Mutating an antibody Fv against a Sumerlaeota nucleotidyl transferase domain

The target was a polymerase nucleotidyl transferase domain-containing protein from unclassified Candidatus Sumerlaeota.

Target sequence, possibly a single domain: MTVRNRNIDISDEKIEAFCRKWKIRELSLFGSVLREDFGPESDVDFLVVFAPEANWSLLDVIGAEQELSALLGRPVDLVEKQVVKNSANWIRRRHILNTARTVYDG

Starting Fv, with heavy and light chains each numbered sequentially: VH: EVQLAESGGGLVQPGGSLRLSCAASGFNISDHSMHWVRQVTGNGLEWVSTISRHGFIFYSDSVKGRFTVSRENAKNALFLQINGLRAGDTAVYYCARLTHTYLKANYLWGRGTLVTVSS VL: DIQMTQSPSSLSASLGDRVTITCRASQTIGIDLNWYQQKPGKAPKLLIYGASILAIGVPSRFSGSGSGTDFTLTISSLQPEDFATYYCQQFDRGLRVTFGQGTRLEIK

Co-folded model of the target and the binder:
Amino acid sequence: MTVRNRNIDISDEKIEAFCRKWKIRELSLFGSVLREDFGPESDVDFLVVFAPEANWSLLDVIGAEQELSALLGRPVDLVEKQVVKNSANWIRRRHILNTARTVYDG
Amino acid sequence: EVQLAESGGGLVQPGGSLRLSCAASGFNISDHSMHWVRQVTGNGLEWVSTISRHGFIFYSDSVKGRFTVSRENAKNALFLQINGLRAGDTAVYYCARLTHTYLKANYLWGRGTLVTVSS
Amino acid sequence: DIQMTQSPSSLSASLGDRVTITCRASQTIGIDLNWYQQKPGKAPKLLIYGASILAIGVPSRFSGSGSGTDFTLTISSLQPEDFATYYCQQFDRGLRVTFGQGTRLEIK
């Protein structure tokens, strides 16, 4: 089955392999990739939940972003879901959490 | 020329307010997480606030409820509204871009703006 | 928030000395720790990130080590320009930040 959104198209197999490698429990799309104003230079924004045993450093997460970017052929930004939940910006927090679209749930 | 320039500091009475500004040049502020950090003369650095590229906002416990960070992308500028000022808020306030890529750290600091709270 | 404790708070040393400064985090932070140098009247300068990676342009006499909660900055042979204050900084992907209280390194 292929993960589909009007702005990106990637096989479920590639997404699943990436998530297993990086110990990801949940991966969701958010931001402009879900809207019509998504452009060729826009980042593809993902919410990520890592497994509790994943002890990734900042540099590891940057590496995961670059790997997924190569798979999609576009810049990628991985944002941990807990960072969104902890934001003081409640309007932005609520909007993102209510509109994100899950593409992998391990 | 990649630079950050703070302004809006000054002398205020306790309980007063100031609006600090940080103008960015040579890069788009909206592409980065941006930070406010302050330093009392002769003392250490204290993180104040972050606004992420996605608009997520965080405050240190010492300023929560009194300070508000924001940005205006059209002006390419970061702001810090500082209310209910106390003597302990006297400091040089820096804006900073504390991000790095896989290959190198691209940290950038402004020169700072002084806030003095005196009775 | 995570507390960062530096030791010592100040020290005196001579040119050519080896100097070690430590930083302890109140909970594990992996390798997400930076070191800065700051001279009076100047903004901080990044020396080391990711606990051990030298920033561009930083002399090789600086080195960092550690992981988890205990971290060390070492200057192998002090030069005149190394007399400054040094800070460790917990780095939570740039969103929440905590600095150590600083270590002032003075000429003996």

All structures and binding effects described here were computed, and none was measured.

1. The first mutant was heavy F56A + heavy Y59K + heavy Y102T. Heavy Phe56 had lain against target Val79, Val84, Ser87, Arg92 and Ile96, while heavy Tyr59 touched target Ala88 and heavy Tyr102 touched target Gln66. The mutant came out far behind the starting design in the prediction. It could not be placed reliably on the target. Alanine cannot cover a largely hydrophobic patch as a phenyl ring does, which was a plausible cause, although three aromatic rings had gone at once.

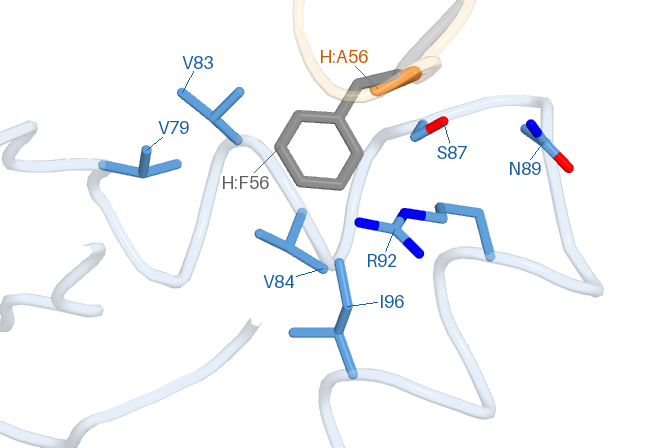
Heavy F56A, overlaid on the earlier pose near target Val79, Val84 and Ile96, with the old side chain gray, the new one orange and target residues blue. Throughout, dashed lines are the polar contacts of just the one model drawn; a bond that most other predictions lack is treated as absent in the text.

2. In heavy R53Y + heavy H100R + light F91T, the original heavy Arg53 had formed salt bridges with target Asp43 and Asp77. Heavy His100 and light Phe91 had both rested on target Leu58. These mutations were expected to reduce affinity greatly, and no dependable binding pose emerged. Tyrosine has no positive charge to offer the two aspartates, so the lost salt bridges were a reasonable suspect.

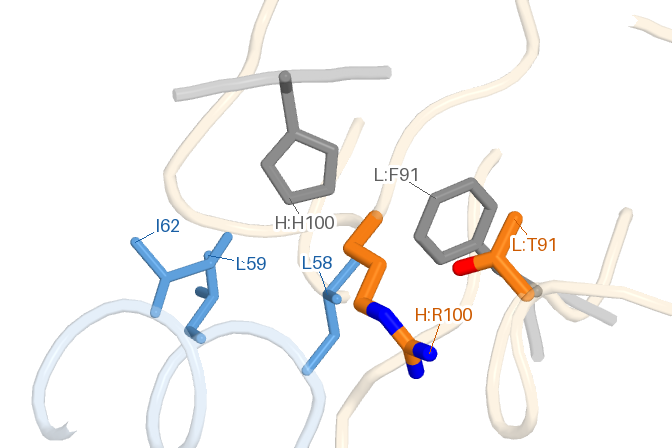
Heavy H100R and light F91T, overlaid on the earlier pose beside target Leu58, Leu59 and Ile62.

3. Next came heavy T101G + light D32S. Heavy Thr101 had no steady contact, whereas light Asp32 sat against target Ser57 and Leu58 and hydrogen-bonded to the Leu58 backbone. The prediction put this mutant far behind, with its position on the target uncertain. An aspartate is well suited to accepting a hydrogen bond from a backbone amide near the start of a helix, and the shorter, neutral serine may have been a poor substitute.

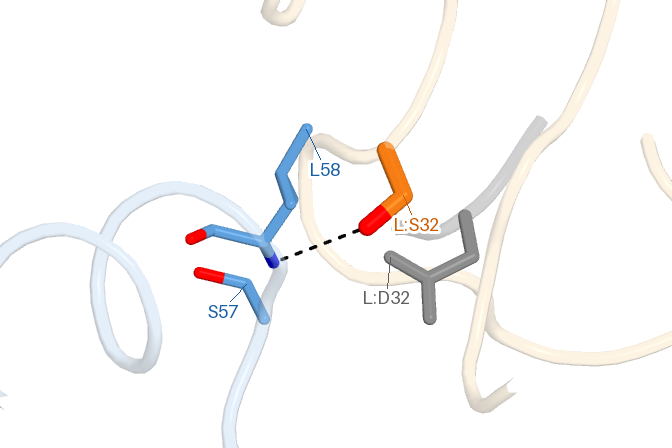
Light D32S with target Ser57 and Leu58.

4. Heavy I57V + heavy F58N + light F91L altered three hydrophobic residues. Heavy Ile57 had made backbone hydrogen bonds with target Ser87 and Ala88 and packed against Ala88 and Asn89. Heavy Phe58 had covered target Val83, Asn86 and Ser87, and light Phe91 had touched target Leu58. A large reduction in affinity was expected. Heavy Val57 lost the hydrogen bond to Ala88, and heavy Asn58 made no lasting contact. Light Leu91 still reached Leu58, though light Ile31 left target Ser57. Heavy Phe56 gained a contact with Val83, but the weakened hold on this target loop probably mattered more.

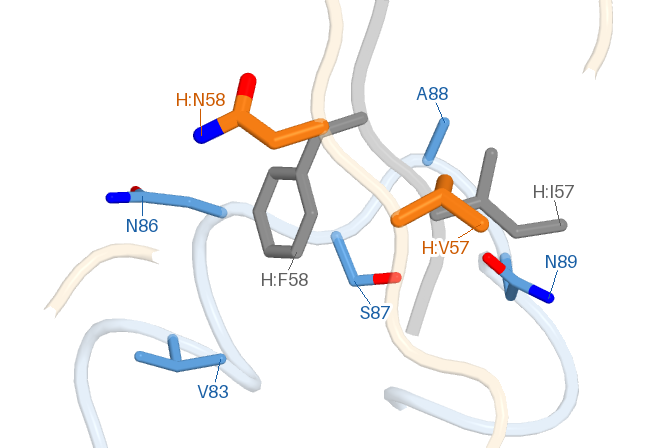
Heavy I57V and heavy F58N beside target Val83, Asn86, Ser87, Ala88 and Asn89.

5. Heavy F56L + heavy I57Y + light L95F changed the ring on the target's hydrophobic patch, the isoleucine along its Ser87 to Asn89 loop, and a leucine touching its Val83. This mutant came out behind in the prediction. Heavy Leu56 kept only target Val84 and Ser87, giving up Val79, Arg92 and Ile96. Heavy Tyr57 retained both backbone hydrogen bonds but no longer packed against Ala88, light Phe95 still met Val83, and heavy Phe58 lost Asn86. Leucine appeared too small to span the patch, so hydrophobic character alone was probably insufficient.

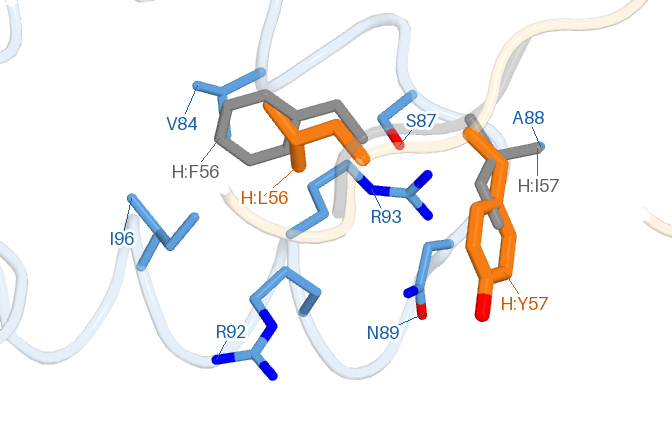
Heavy F56L and heavy I57Y among target Val84, Ser87, Ala88, Asn89, Arg92 and Ile96.

6. In heavy G55Y + heavy F58W, the glycine had made a backbone hydrogen bond to target Asn89, and the phenylalanine had covered target Val83, Asn86 and Ser87. The pair was expected to reduce affinity. Heavy Tyr55 preserved the bond, and heavy Trp58 stayed on Val83 and Ser87 while hydrogen-bonding to the Asn86 backbone. However, heavy Arg53 lost its salt bridge with target Asp77, and heavy Phe56 lost Val79. Two bulkier rings may have shifted the CDR-H2 loop, costing their neighbors more than the new bond returned.

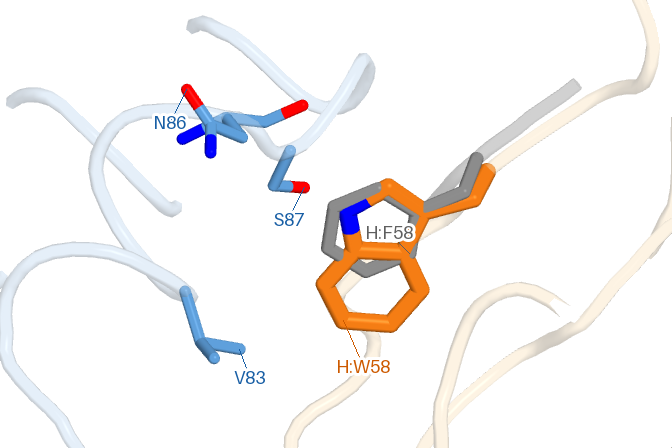
Heavy F58W with target Val83, Asn86 and Ser87.

7. Heavy I57T + light F91Y introduced hydroxyl groups at the residue running along target Ser87 to Asn89 and at the ring touching target Leu58. Predicted affinity fell sharply, and the model settled on no clear pose. Threonine offers less nonpolar surface than isoleucine, and tyrosine's hydroxyl needs room and a polar partner. Either could have been responsible.

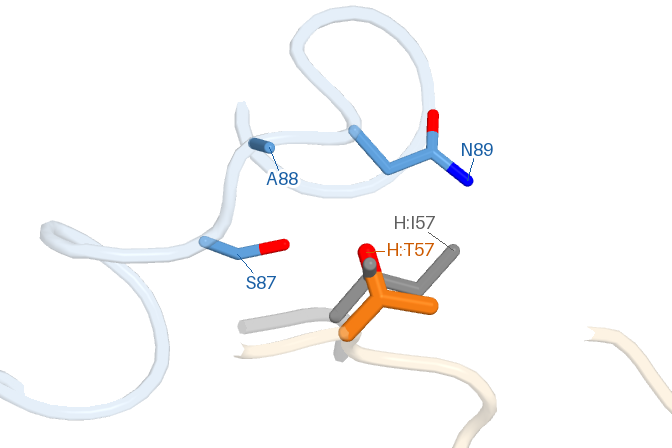
Heavy I57T with target Ser87, Ala88 and Asn89.

8. The next mutant was heavy I57V + heavy Y102R + light D32N. The original residues had contacted, respectively, target Ser87 to Asn89, target Gln66, and target Ser57 and Leu58. It came out far behind in the prediction and lacked a trustworthy pose. Asparagine resembles aspartate in shape but is a weaker hydrogen-bond acceptor, which may have loosened the hold on the Leu58 backbone. The valine had also appeared in mutant 4, so blame could not be assigned.

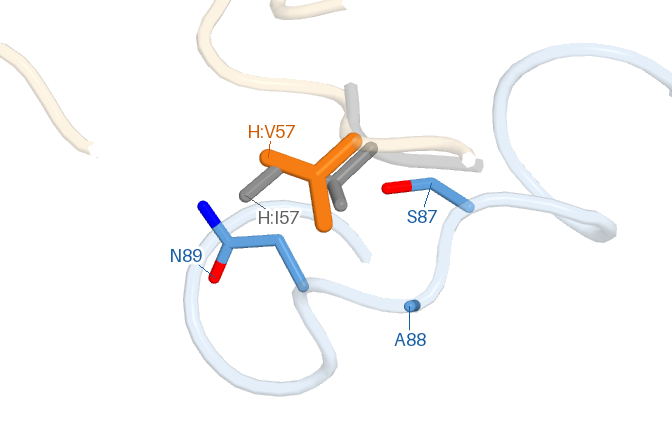
Heavy I57V beside target Ser87, Ala88 and Asn89.

9. Heavy H54N + heavy H100T replaced two histidines. Heavy His54 had packed against target Phe30, Asp45 and Asp77, with a hydrogen bond to Asp77 and a backbone hydrogen bond to Arg92. Heavy His100 had touched target Leu58. The mutations were expected to reduce affinity by a wide margin. Heavy Asn54 kept both hydrogen bonds but none of the packing, and heavy Thr100 only grazed target Leu58, Leu59 and Ile62. Although heavy Ile57 gained a backbone hydrogen bond to Asn89, the result suggested that polar bonds could not make up for the lost ring contacts.

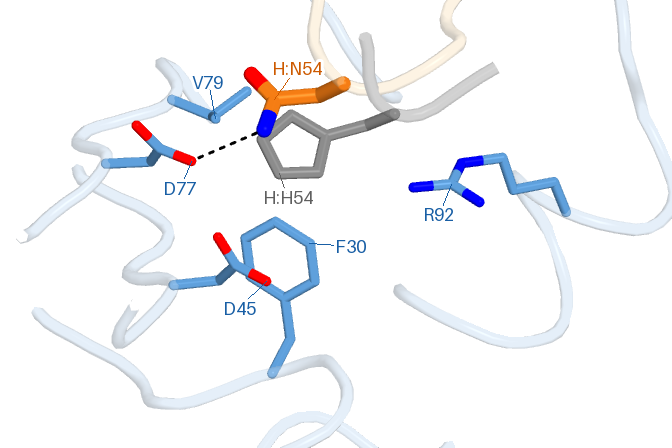
Heavy H54N near target Phe30, Asp45, Asp77 and Arg92.

10. Light D32F + light R93H changed the aspartate bonded to the target Leu58 backbone and an arginine with several partners. Light Arg93 had formed a salt bridge with target Glu80, bonded to the Trp56 backbone and lain against Leu58 and Val61. The prediction left this mutant far behind, without a well-defined pose. Phenylalanine cannot accept the aspartate's hydrogen bond, and histidine is shorter than arginine and mostly neutral, so both polar anchors were probably lost.

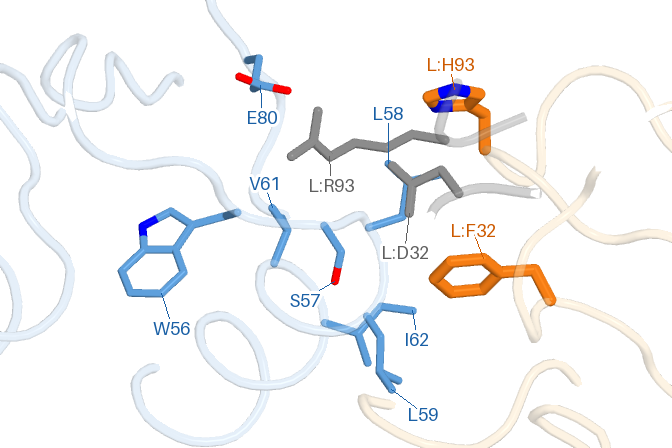
Light R93H and light D32F near target Trp56, Ser57, Leu58, Val61 and Glu80.

11. In light I31E + light F91V, the isoleucine had touched target Ser57 and the phenylalanine target Leu58. Affinity was expected to remain about the same, and the starting design stayed the current lead. Light Glu31 had no steady partner, and light Val91 merely brushed Leu58. Both original contacts therefore seemed dispensable, which made the loss of this ring an unlikely explanation for mutants 2 and 4.

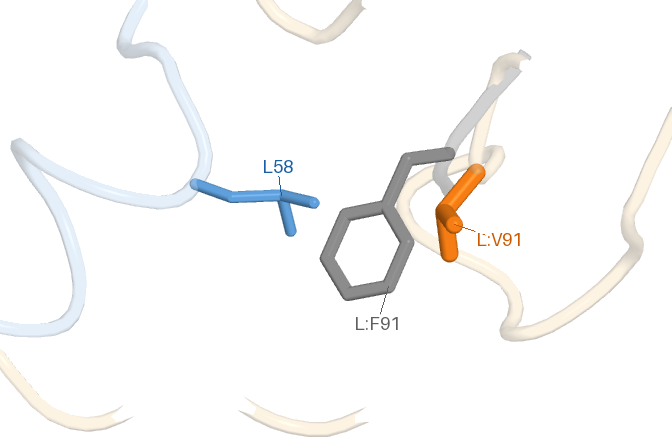
Light F91V with target Leu58.

12. Heavy I57V + light D32S combined two earlier mutations, at the residues that had held target Ser87 to Asn89 and target Ser57 and Leu58. This pairing came out far behind in the prediction, with no reliable placement. Both side chains were shortened, possibly weakening two separate attachment points. Neither mutation had been tried alone, so their shares remained unknown.

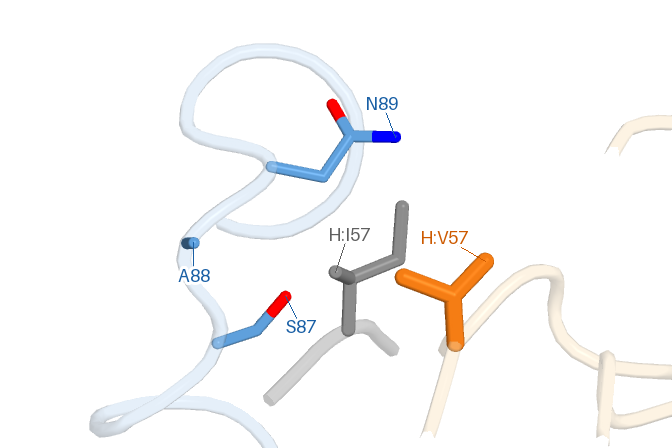
Heavy I57V against target Ser87, Ala88 and Asn89.

13. Heavy F58G + light I31L removed the ring covering target Val83, Asn86 and Ser87 and reshaped the side chain touching target Ser57. The mutant was expected to reduce affinity. Heavy Gly58 made no steady contact, light Leu31 scarcely reached Ser57, and light Tyr49 picked up target Leu59. Since light position 31 had tolerated a change in mutant 11, the missing ring was the likelier cause.

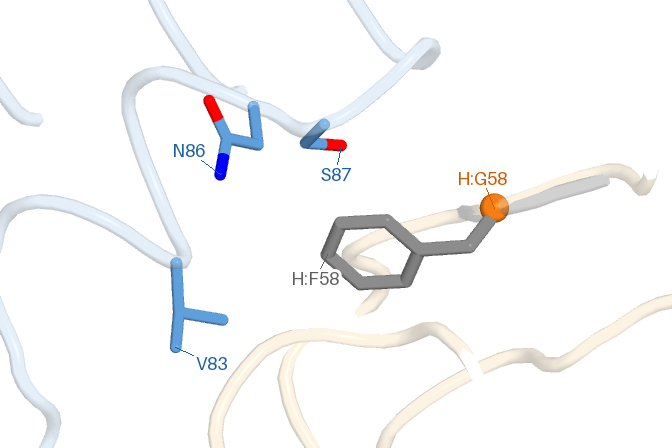
Heavy F58G with target Val83, Asn86 and Ser87.

14. In heavy G55E + heavy H100K, the glycine had bonded through its backbone to target Asn89, and the histidine had rested on target Leu58. This mutant was expected to enhance affinity and became the current lead, with both mutations carried forward. Heavy Glu55 kept the backbone bond, while heavy Lys100 formed a salt bridge with target Asp43. Heavy Arg53 added a salt bridge with Asp45, though heavy His54 stopped packing against Asp77. Better charge pairing with the target's aspartates was the likely benefit, but neither mutation was isolated. Arginine at heavy position 100 had not rescued mutant 2, which also lacked heavy Arg53.

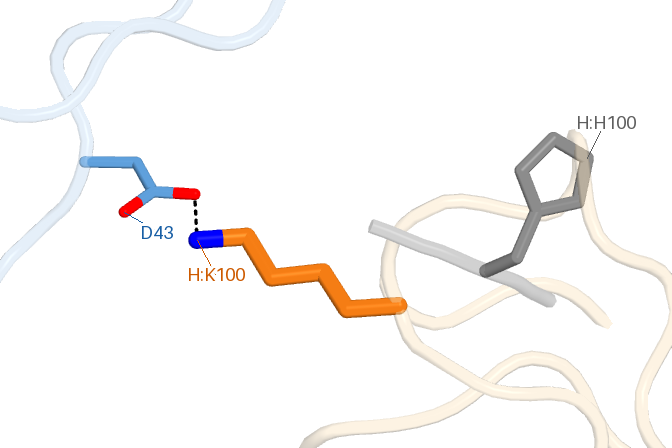
Heavy H100K with target Asp43, the old binder overlaid on the new pose.

15. Heavy H54Q + heavy L103E + light D32S was built on the current lead. There, heavy His54 packed against target Phe30 and Asp45 and bonded to Asp77 and Arg92. Heavy Leu103 had no steady partner, and light Asp32 held target Ser57 and Leu58. The mutant came out far behind in the prediction. Heavy Gln54 kept Phe30 and both bonds and traded packing on Asp45 for a hydrogen bond, while heavy Glu103 found no partner. Light Ser32 lost the backbone bond and only skimmed target Leu58 and Leu59. Light Ile31 also left Ser57, and light Arg93 stopped packing against Glu80, so a loosened light chain seemed the most likely cause.

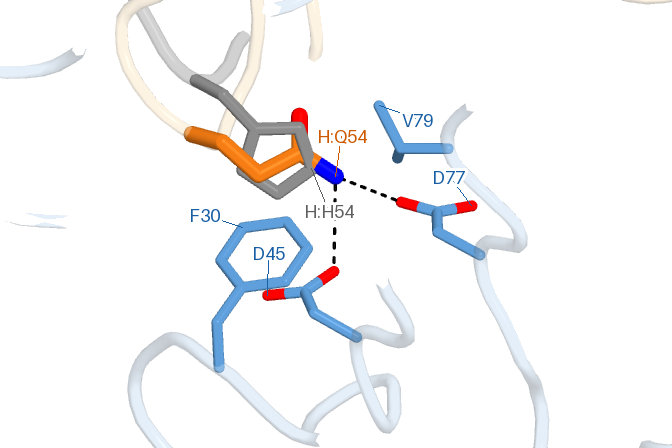
Heavy H54Q near target Phe30, Asp45, Asp77 and Val79.

16. Heavy T101G + heavy Y102P + light G94F was also made from the current lead. In that design, heavy Thr101 grazed target Ile62, heavy Tyr102 lay against target Leu58, and light Gly94 just reached target Val83. The mutant came out ahead in the prediction, and all three mutations were kept. Light Phe94 packed against target Glu80 and Gln82, whereas heavy Gly101 had no steady contact and heavy Pro102 only brushed Ile62 and Gln66. The new ring probably added buried surface, although glycine and proline may also have reshaped CDR-H3 favorably. The tolerance of T101G here pointed further toward light D32S as the problem in mutant 3.

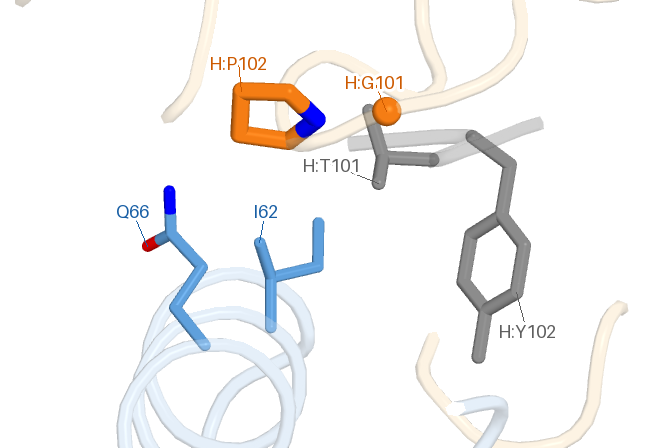
Heavy Y102P and heavy T101G near target Ile62 and Gln66, the old binder overlaid on the new pose.

Mutant 16 was the best design overall and came out far ahead of the start in the prediction, with a confidently modelled interface. It carried heavy G55E + heavy H100K + heavy T101G + heavy Y102P + light G94F.

Final sequence: VH: EVQLAESGGGLVQPGGSLRLSCAASGFNISDHSMHWVRQVTGNGLEWVSTISRHEFIFYSDSVKGRFTVSRENAKNALFLQINGLRAGDTAVYYCARLTKGPLKANYLWGRGTLVTVSS VL: DIQMTQSPSSLSASLGDRVTITCRASQTIGIDLNWYQQKPGKAPKLLIYGASILAIGVPSRFSGSGSGTDFTLTISSLQPEDFATYYCQQFDRFLRVTFGQGTRLEIK

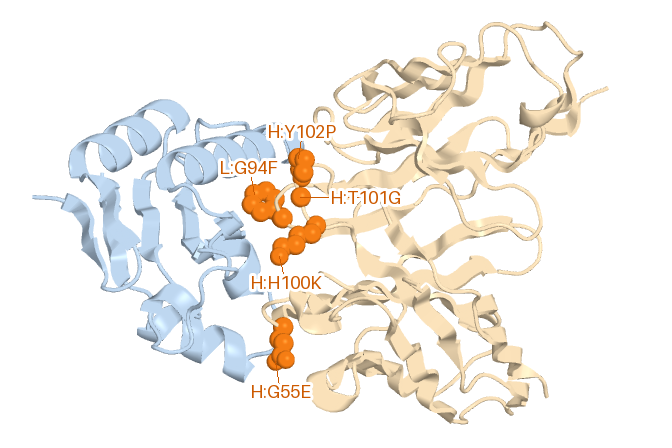
The whole final complex, with the target pale blue, the binder pale orange and the side chains that differed from the start as orange spheres.

The predictions favored a binder that met target Asp43, Asp45 and Asp77 with positive charge, from heavy Arg53 and Lys100, and with a ring that could both pack and hydrogen-bond, heavy His54. Along the target surface from Val83 to Ile96, they favored phenylalanines at heavy positions 56 and 58, with heavy Ile57 between them pairing with the target backbone. On the light chain, they favored aspartate at 32 for the target Leu58 backbone, arginine at 93 for target Glu80, and an aromatic ring at 94 against Glu80 and Gln82. Light positions 31 and 91 and heavy positions 101 and 102 appeared more forgiving.

The predictions argued against shrinking the CDR-H2 rings, crowding that loop with larger ones, removing the charge of either arginine, or replacing heavy Ile57 or light Asp32. Because every mutant combined mutations, these preferences remained inferences.